Designing a minibinder against a ribosomal RNA adenine methylase domain

The starting design is a 63-residue minibinder that lays one strand alongside a strand of its target, with two helices and a long loop covering the surface nearby. The target is a Chloroflexota bacterium's ribosomal RNA adenine methylase transferase N-terminal domain-containing protein, possibly just one domain of it. All structures and binding effects described here come from computational prediction, not from laboratory tests.

Target sequence: MRHLLEAAPPPELLVLTVQREVAERMVASPPEMSLLALGVQFYCTPRIVGRIPAGAFYPRPKVDSAVVRLDRRDDSPAGDVTADAFFRTARAGFSQPRKQLRNSLAAGLGVAASQAEQWLAAAGIVQQRRAETLTLAEWGALARAVEGRSWGPRS

Starting design: MRDDGPDLLVLVRYPGKPVAPIDPEEYKRFFEDLDVARPRFQLFKSPEARRKVVRMLLDAMKD

Structure prediction before any mutation:
């Protein structure tokens, strides 16, 4: 998906069939944010628009499928951040999803917890937050802090 | 036992272009980029099942 949506020109619209549980993760939002949801929602607005019973396929799969529509965004809700910076930060934060983000971010990026605490403070994120609770905008702000970019209010 | 999932269709629309299915090589790469296990399947249960699914996907491309 990322490869396709970073091409010139990118598609404006995709419709895809996935396992129902995958579709539910794609459309999830805080406090059920996931790395999959971030990967989709950085580029697109996802909607579940249909369901396909498992019995439509041979051999029959274990679960039903869903139809997901992906509309490409004009503006990233993550703000002024590269995809590489955004996803490096997000992957680190989700590396230990049951832990507080200050600990999982530090472990995933190979830094002391005090450094992760400074980045969270710079991004305006309370130290007790967990990765699944952050919005795309909050992940964008965190990724900018990790890159060492000092920004005023978003333009 | 083969672990074949449903026959997946990914439809794409580029600006100013008609709806088209994604290229098979791009289909595989699409799910690798998402770090999600790609569903595998060989067949729809019947030609009627295939037509219904394809119709649903095409209808989902409409506003």
């Amino acid at each position: 998906m990322r490869h396709l949506l970073e091409a010139a020109p990118p598609p404006e619209l995709l419709v895809l069939t996935v396992q129902r549980e995958v579709a539910e993760r794609m459309v999830a939002s805080p406090p059920e944010m996931s790395l999959l949801a971030l990967g989709v929602q950085f580029y697109c607005t996802p909607r579940i628009v249909g369901r396909i019973p498992a019995g439509a396929f041979y051999p029959r799969p274990k679960v039903d499928s869903a139809v997901v529509r992906l509309d490409r965004r004009d503006d990233s809700p993550a703000g002024d951040v590269t995809a590489d910076a955004f996803f490096r930060t997000a992957r680190a934060g989700f590396s230990q999803p049951r832990k507080q983000l200050r600990n999982s971010l530090a472990a995933g990026l190979g830094v002391a917890a005090s450094q992760a605490e400074q980045w969270l403070a710079a991004a305006g994120i309370v130290q007790q937050r967990r990765a699944e609770t952050l919005t795309l905008a909050e992940w964008g702000a965190l990724a900018r802090a990790v890159e060492g970019r000092s920004w005023g209010p978003r333009s | 036992m083969r672990d074949d999932g449903p026959d997946l269709l990914v439809l794409v629309r580029y600006p100013g272009k008609p709806v088209a299915p994604i290229d098979p090589e791009e289909y595989k790469r699409f799910f690798e980029d998402l770090d999600v296990a790609r569903p595998r399947f060989q067949l729809f249960k019947s030609p009627e099942a295939r037509r219904k699914v394809v119709r649903m996907l095409l209808d989902a491309m409409k506003d």

The binder's Leu11 and Arg13 make backbone hydrogen bonds along the target strand, and Arg13 forms a salt bridge with target Glu12. The first helix lies over target Met1, Leu14, Leu16 and Leu36, and the long loop follows target Ala56 to Tyr58. The second helix covers target Leu13, Val15, Ile52 and Val67, and the binder's tail meets target Arg69.

Each design below adds mutations to the running best, initially the starting design, and is compared with it. Residues belong to the binder unless marked as the target's.

L8S+F44Y changes two loop residues: Leu8 has no steady contact with the target, and Phe44 rests against target Phe57. The variant is predicted to keep about the affinity of the running best, which stays in place. Tyr44 retains the contact and Ser8 only grazes target Thr17, so the added hydroxyls seem to contribute little.

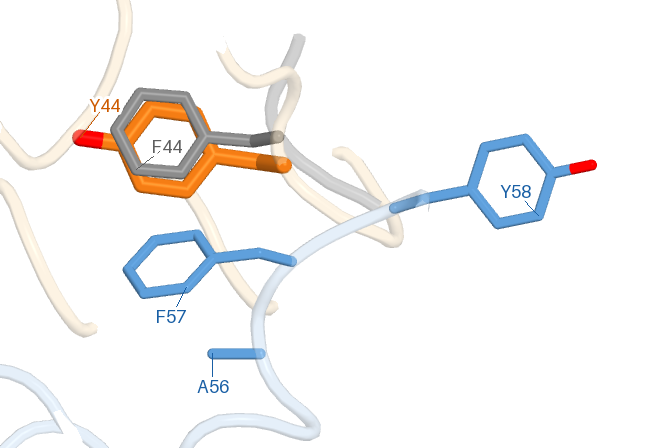
F44Y beside target Ala56, Phe57 and Tyr58, with the old side chain gray, the new one orange and target residues blue. In every panel, a dashed line is a polar contact in that particular model; the discussion ignores those that don't recur across predictions.

D7Y+L11K alters Asp7, which makes no lasting contact, and Leu11, whose backbone pairs with target Val15. The predicted hold on the target is looser. Lys11 keeps the pairing and Tyr7 finds no partner, so the contacts do not explain the loss.

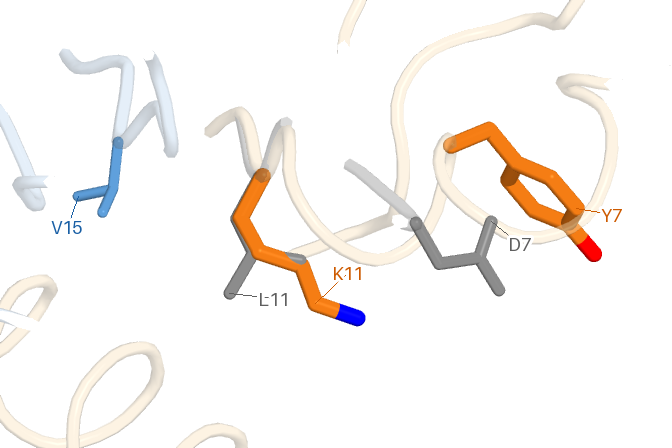
L11K and D7Y, with target Val15.

L9I+P39S replaces Leu9, which brushes target Val15, Leu16 and Thr17, and Pro39, which has no regular contact. The predicted affinity seems to stay about where it was, and neither mutation is kept. Ile9 hydrogen-bonds through its backbone to target Thr17, and Ser39 skims target Gln19. Lost contacts, including that of Phe31 with target Val18, may offset the gain.

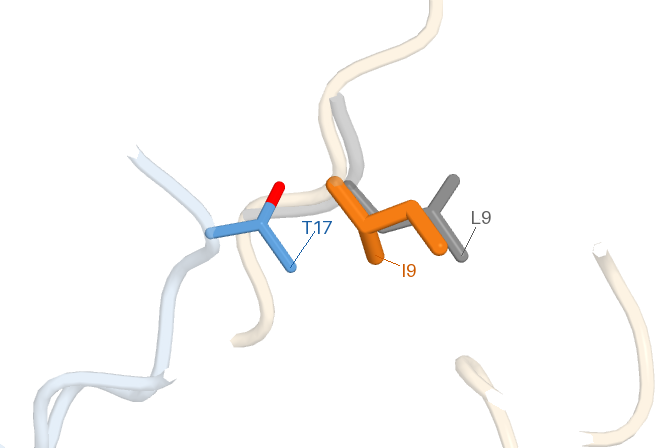
L9I next to target Thr17.

D4S+L9N takes Asp4, which does not engage the target, together with the lightly touching Leu9. This variant is expected to lose affinity. Asn9 gains backbone pairing with target Thr17 and Ser4 makes no steady contact. The contacts give no clear cause, but an extra backbone bond evidently does not guarantee improvement.

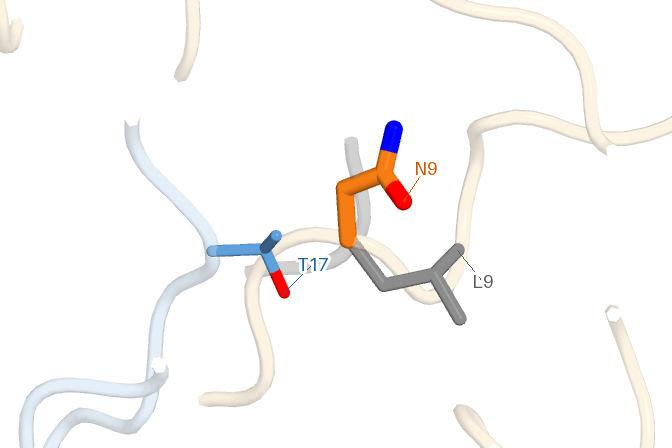
L9N next to target Thr17.

L57A+M61Q acts on the second helix, where Leu57 lies against target Val15 and Val67, and Met61 against target Leu13 and Val15. The modelled grip loosens. Ala57 hardly reaches target Val15, and Gln61 gives up its packing, showing only a backbone hydrogen bond to target Arg69. A small residue and a polar one probably cover this hydrophobic patch poorly, though their effects cannot be separated.

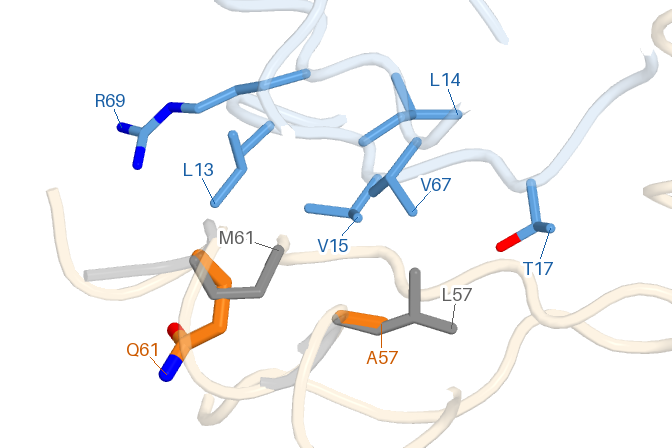
M61Q and L57A over target Leu13, Val15, Val67 and Arg69.

L8A+F44L changes the unengaged Leu8 and the Phe44 that leans on target Phe57. It would seem to leave predicted affinity about level, and the running best stands. Leu44 touches target Ala56 and Phe57, while Ala8 stays uninvolved. Position 44 apparently does not need an aromatic ring.

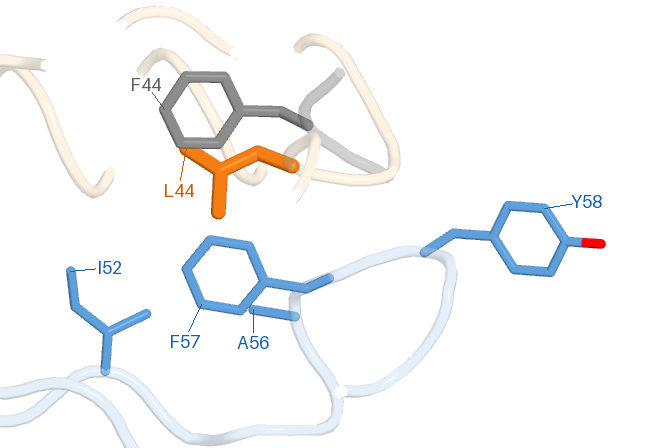
F44L among target Ile52, Ala56, Phe57 and Tyr58.

L11M+L57F replaces Leu11, paired with target Val15, and Leu57, seated on target Val15 and Val67. The variant is predicted to lose affinity. Met11 preserves the pairing, and Phe57 of the binder adds target Leu16 to the old contacts. The ring may fit less comfortably than leucine, or the cost may lie at position 11; the contacts do not say.

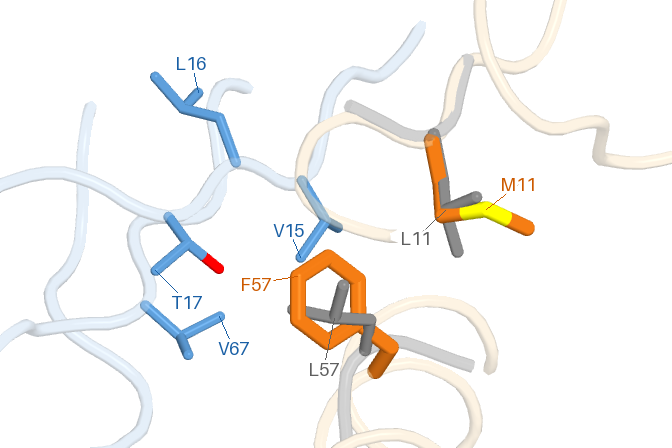
L57F and L11M with target Val15, Leu16, Thr17 and Val67.

R13M+Y14K changes Arg13, which pairs with the target strand and salt-bridges target Glu12 while lying near the like-charged target Arg69. It also changes Tyr14, which covers target Pro9, Pro10 and Pro11. The predicted hold is far looser. The complex cannot be modelled with confidence, so the new contacts are unknown. Removing both a salt bridge and a ring that suits proline surfaces plausibly unseats this end of the strand.

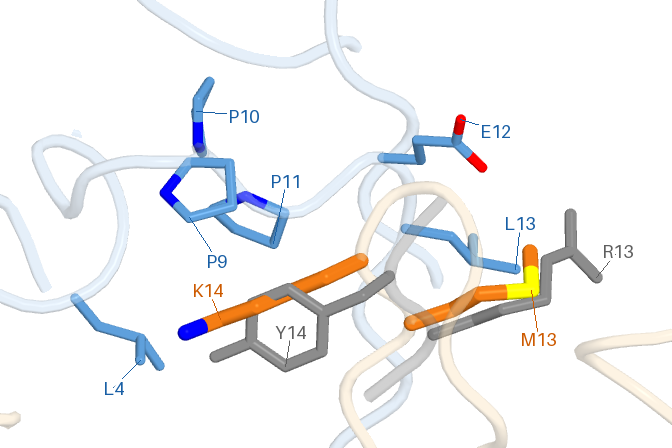
R13M and Y14K near target Pro9, Pro10, Pro11, Glu12 and Leu13.

F30A+K62Y replaces Phe30, nestled against target Met1, Leu14 and Leu16, and Lys62, whose backbone hydrogen-bonds to target Arg69. Predicted affinity ends up much lower. Ala30 keeps a backbone bond to target Met1 and touches target Leu4, but loses the ring's former packing. Tyr62 only just reaches target Arg69. Uncovering the leucines is a likely cost, and the lost bond at the tail may add to it.

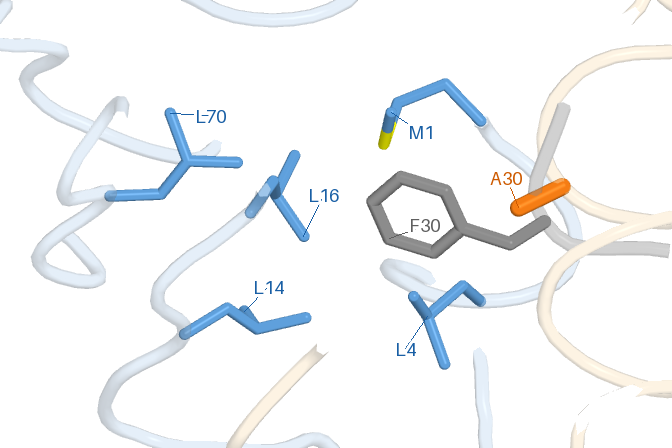
F30A among target Met1, Leu4, Leu14 and Leu16.

Y14L+K62R revisits Tyr14, on the target's prolines, and Lys62, bonded to target Arg69. The variant is expected to bind more weakly. Arg62 keeps the backbone bond, but Leu14 reaches only target Pro11, and Phe30 loses its backbone bond to target Met1. A broad ring probably covers the prolines better than leucine can.

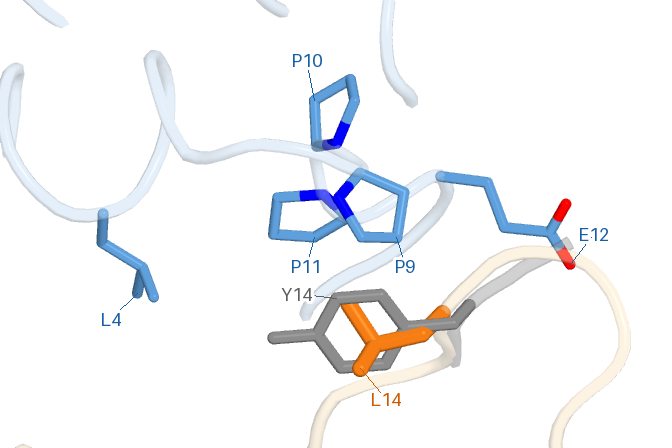
Y14L beside target Pro9, Pro10 and Pro11.

L43S+F44W changes Leu43, whose backbone bonds to target Tyr58, and Phe44, which meets target Phe57. The computed hold is neither clearly tighter nor looser, and the pair is not kept. Ser43 and Trp44 preserve both interactions, while Phe41, Gln42 and Lys45 gain contacts with the same target loop. The bond at position 43 uses the main chain, which may be why a different side chain is tolerated.

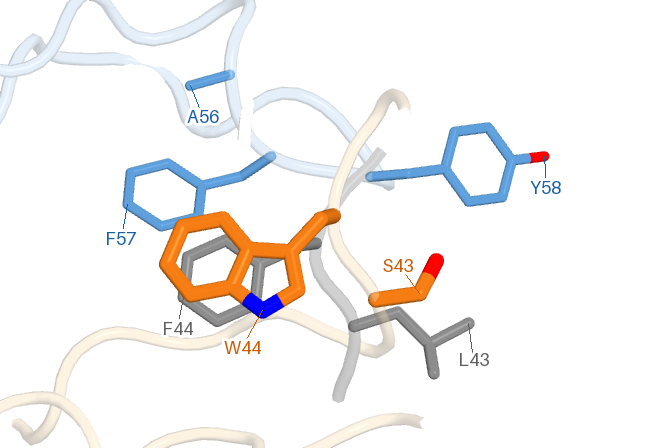
F44W and L43S along target Ala56, Phe57 and Tyr58.

V10A+F31L alters Val10, which sits on target Leu16, and Phe31, which touches target Val18. It would seem to leave predicted affinity higher, and this design becomes the running best. Ala10 still meets target Leu16, while Leu31 has only a glancing contact with target Val18. Leu9 gains a backbone hydrogen bond to target Thr17, Tyr27 bonds to that residue's backbone, and Val12 reaches target Pro11, although Phe30 loses its bond to target Met1. The smaller side chains may let their neighbors settle closer, but neither can be credited alone.

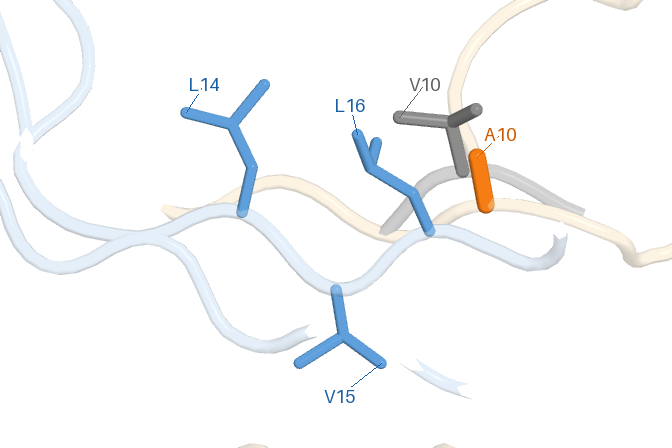
V10A facing target Leu14, Val15 and Leu16.

R40E+L43P, added to V10A+F31L, changes Arg40, which has no steady contact, and Leu43, bonded through its backbone to target Tyr58. The variant is predicted to gain affinity and becomes the running best. Pro43 keeps the bond and Glu40 remains unengaged, but Phe41 now nestles against target Thr17, Val18 and Phe57. Proline's restricted backbone may hold the loop in a shape that presents this ring, though the charge reversal could also contribute.

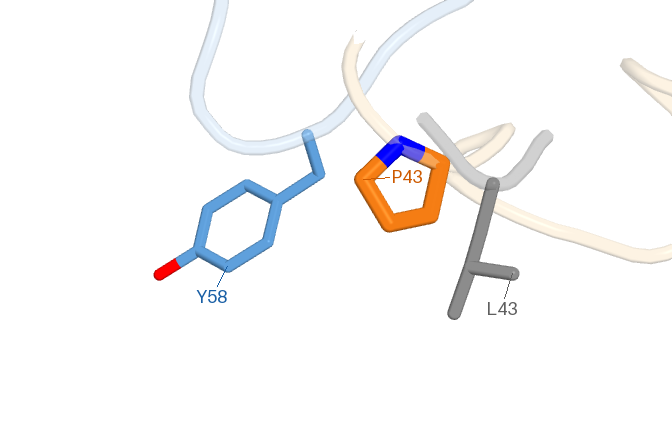
L43P next to target Tyr58.

L9Y+V12I replaces Leu9, now both touching and hydrogen-bonded to target Thr17, and Val12, which contacts target Pro11 and Leu14. The predicted hold is about as tight as before, so the running best is unchanged. Tyr9 keeps the hydrogen bonds without the packing, and Ile12 keeps valine's contacts. Gln42 takes over from Phe41 against target Phe57, in what looks like an even exchange.

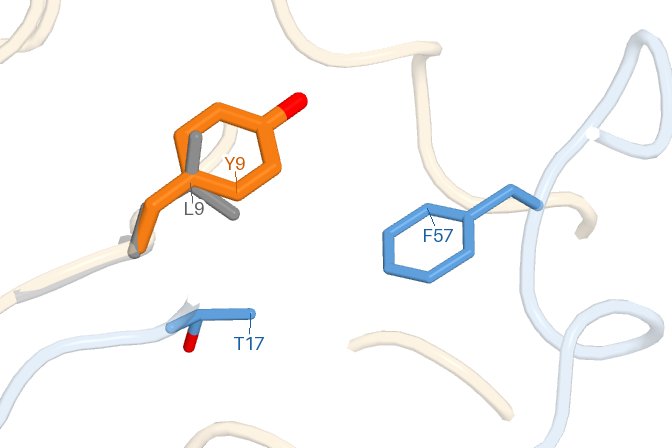
L9Y with target Thr17 and Phe57.

L9H+E32R changes the same Leu9 at target Thr17, along with Glu32, a first-helix residue with no lasting contact. Modelled affinity appears lower. His9 retains the hydrogen bonds but not the packing, and Arg32 finds no partner. Phe41 loses its contacts with target Thr17, Val18 and Phe57, which may account for the decline.

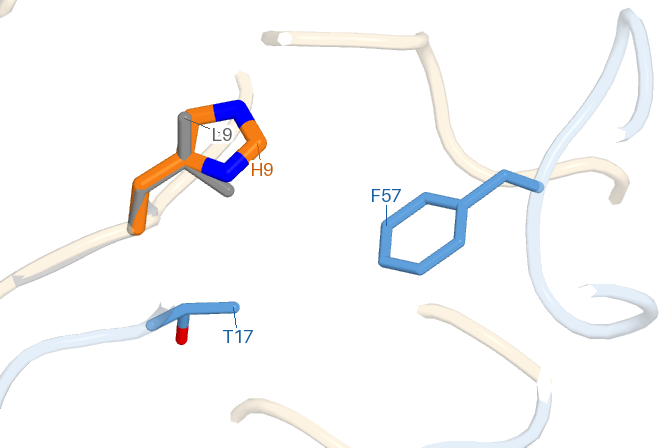
L9H with target Thr17 and Phe57.

F44E+A60L replaces Phe44, against target Phe57, and Ala60, which touches target Val15 and bonds through its backbone to target Arg69. The variant is predicted to lose a great deal of affinity. Glu44 contacts target Phe57 and Tyr58, and Leu60 extends to target Val49 and Val67, but Leu9, Ala10 and Leu34 all lose packing. Leucine may prop the second helix away from the target, and a charge may suit the aromatic site poorly. Either could be responsible.

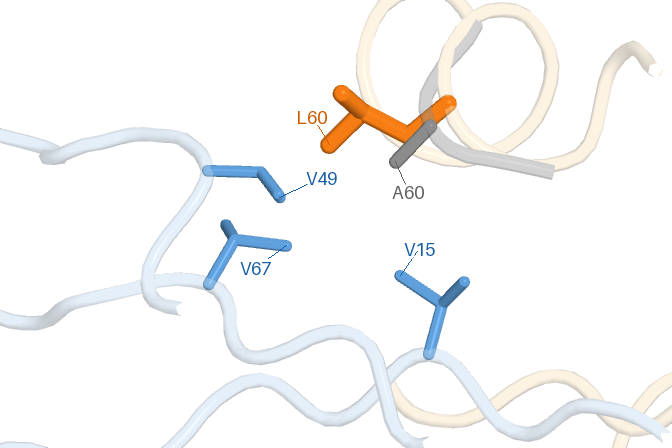
A60L against target Val15, Val49 and Val67.

F41A+L57I changes Phe41, lodged against target Thr17, Val18 and Phe57, and Leu57, on target Val15 and Val67. The computed hold is much looser. Ala41 makes no steady contact, Ile57 keeps only target Val67, and Ala10, Gln42 and Lys45 lose contacts too. Thinning two hydrophobic anchors at once probably explains the size of the drop.

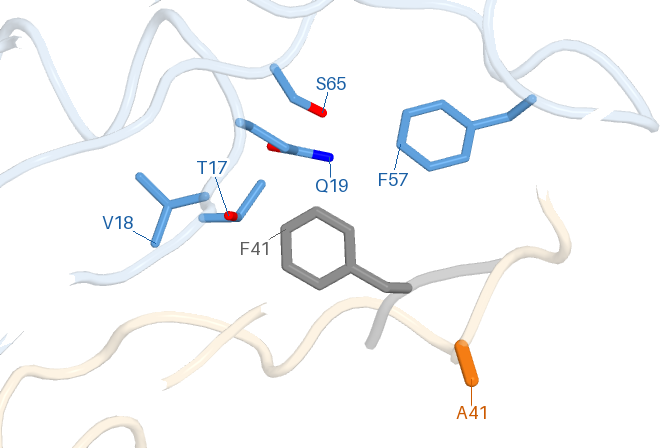
F41A near target Thr17, Val18, Gln19 and Phe57.

L9N+F41Y alters two residues that touch target Thr17: Leu9, and Phe41, which also meets target Val18 and Phe57. It would seem to leave predicted affinity lower. Asn9 adds a hydrogen bond to target Thr17 but loses leucine's packing. Tyr41 has no steady contact, and Lys45 loses packing against target Gly55 and Ala56. The site may not accommodate a hydroxyl, although L9N also appeared in an earlier design predicted to be weaker.

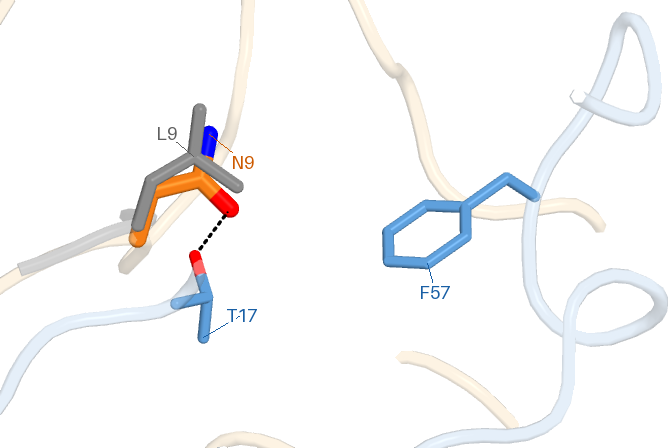
L9N with target Thr17 and Phe57.

D3E+F41W changes Asp3, which makes no regular contact, and Phe41 in its site between target Thr17, Val18 and Phe57. The variant is expected to lose affinity. Glu3 stays unengaged, while Trp41 touches target Thr17 and Val18 but misses target Phe57, and Lys45 slips off target Tyr58. The larger ring is the likelier cause, since it seems unable to sit as phenylalanine does.

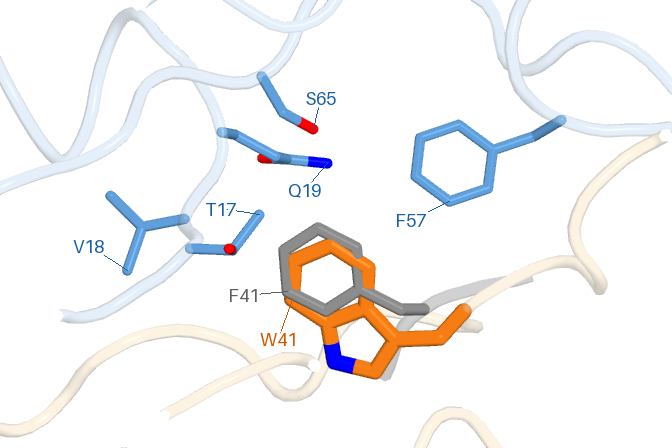
F41W near target Thr17, Val18, Gln19 and Phe57.

The best design overall carries V10A+F31L+R40E+L43P. Its interface is modelled with confidence, and it is predicted to bind far better than the starting design.

Final design: MRDDGPDLLALVRYPGKPVAPIDPEEYKRFLEDLDVARPEFQPFKSPEARRKVVRMLLDAMKD

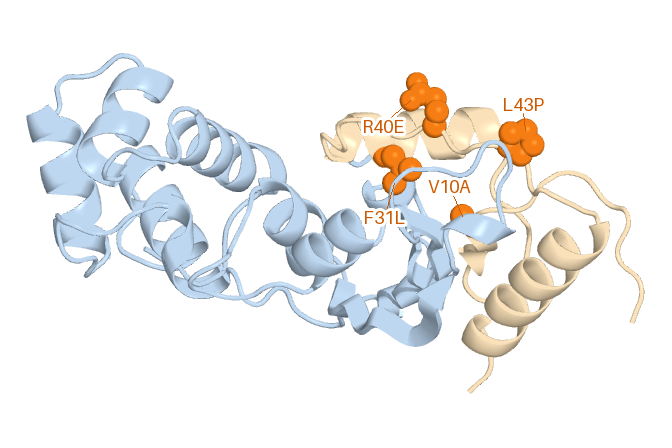
The whole final complex, with the target pale blue, the binder pale orange and side chains that differ from the start as orange spheres.

The predictions favor a binder that pairs its backbone with the target strand from Glu12 to Thr17 and covers the adjoining hydrophobic surface with closely fitted side chains. Because every design changes two residues, preferences at single positions remain inferences. Along the binder's strand, they point to keeping Leu11, Arg13 for the salt bridge with target Glu12, and Tyr14 over the target's prolines. Position 9 accepts leucine, isoleucine or tyrosine, while designs with asparagine or histidine fare worse. Smaller hydrophobic residues, Ala10 and Leu31, are favored as a pair, with the large Phe30 retained near target Leu16.

In the long loop, the predictions favor Glu40 together with Pro43, and phenylalanine at position 41 over alanine, tyrosine or tryptophan. Position 44 tolerates several large uncharged side chains against target Phe57. On the second helix, Leu57, a small Ala60 and Met61 suit the patch around target Val15, and the tail keeps its backbone bond and salt bridge to target Arg69. The changes to avoid are cutting hydrophobic anchors down to alanine, adding bulk at position 57 or 60, and trading hydrophobic packing for polar or charged groups.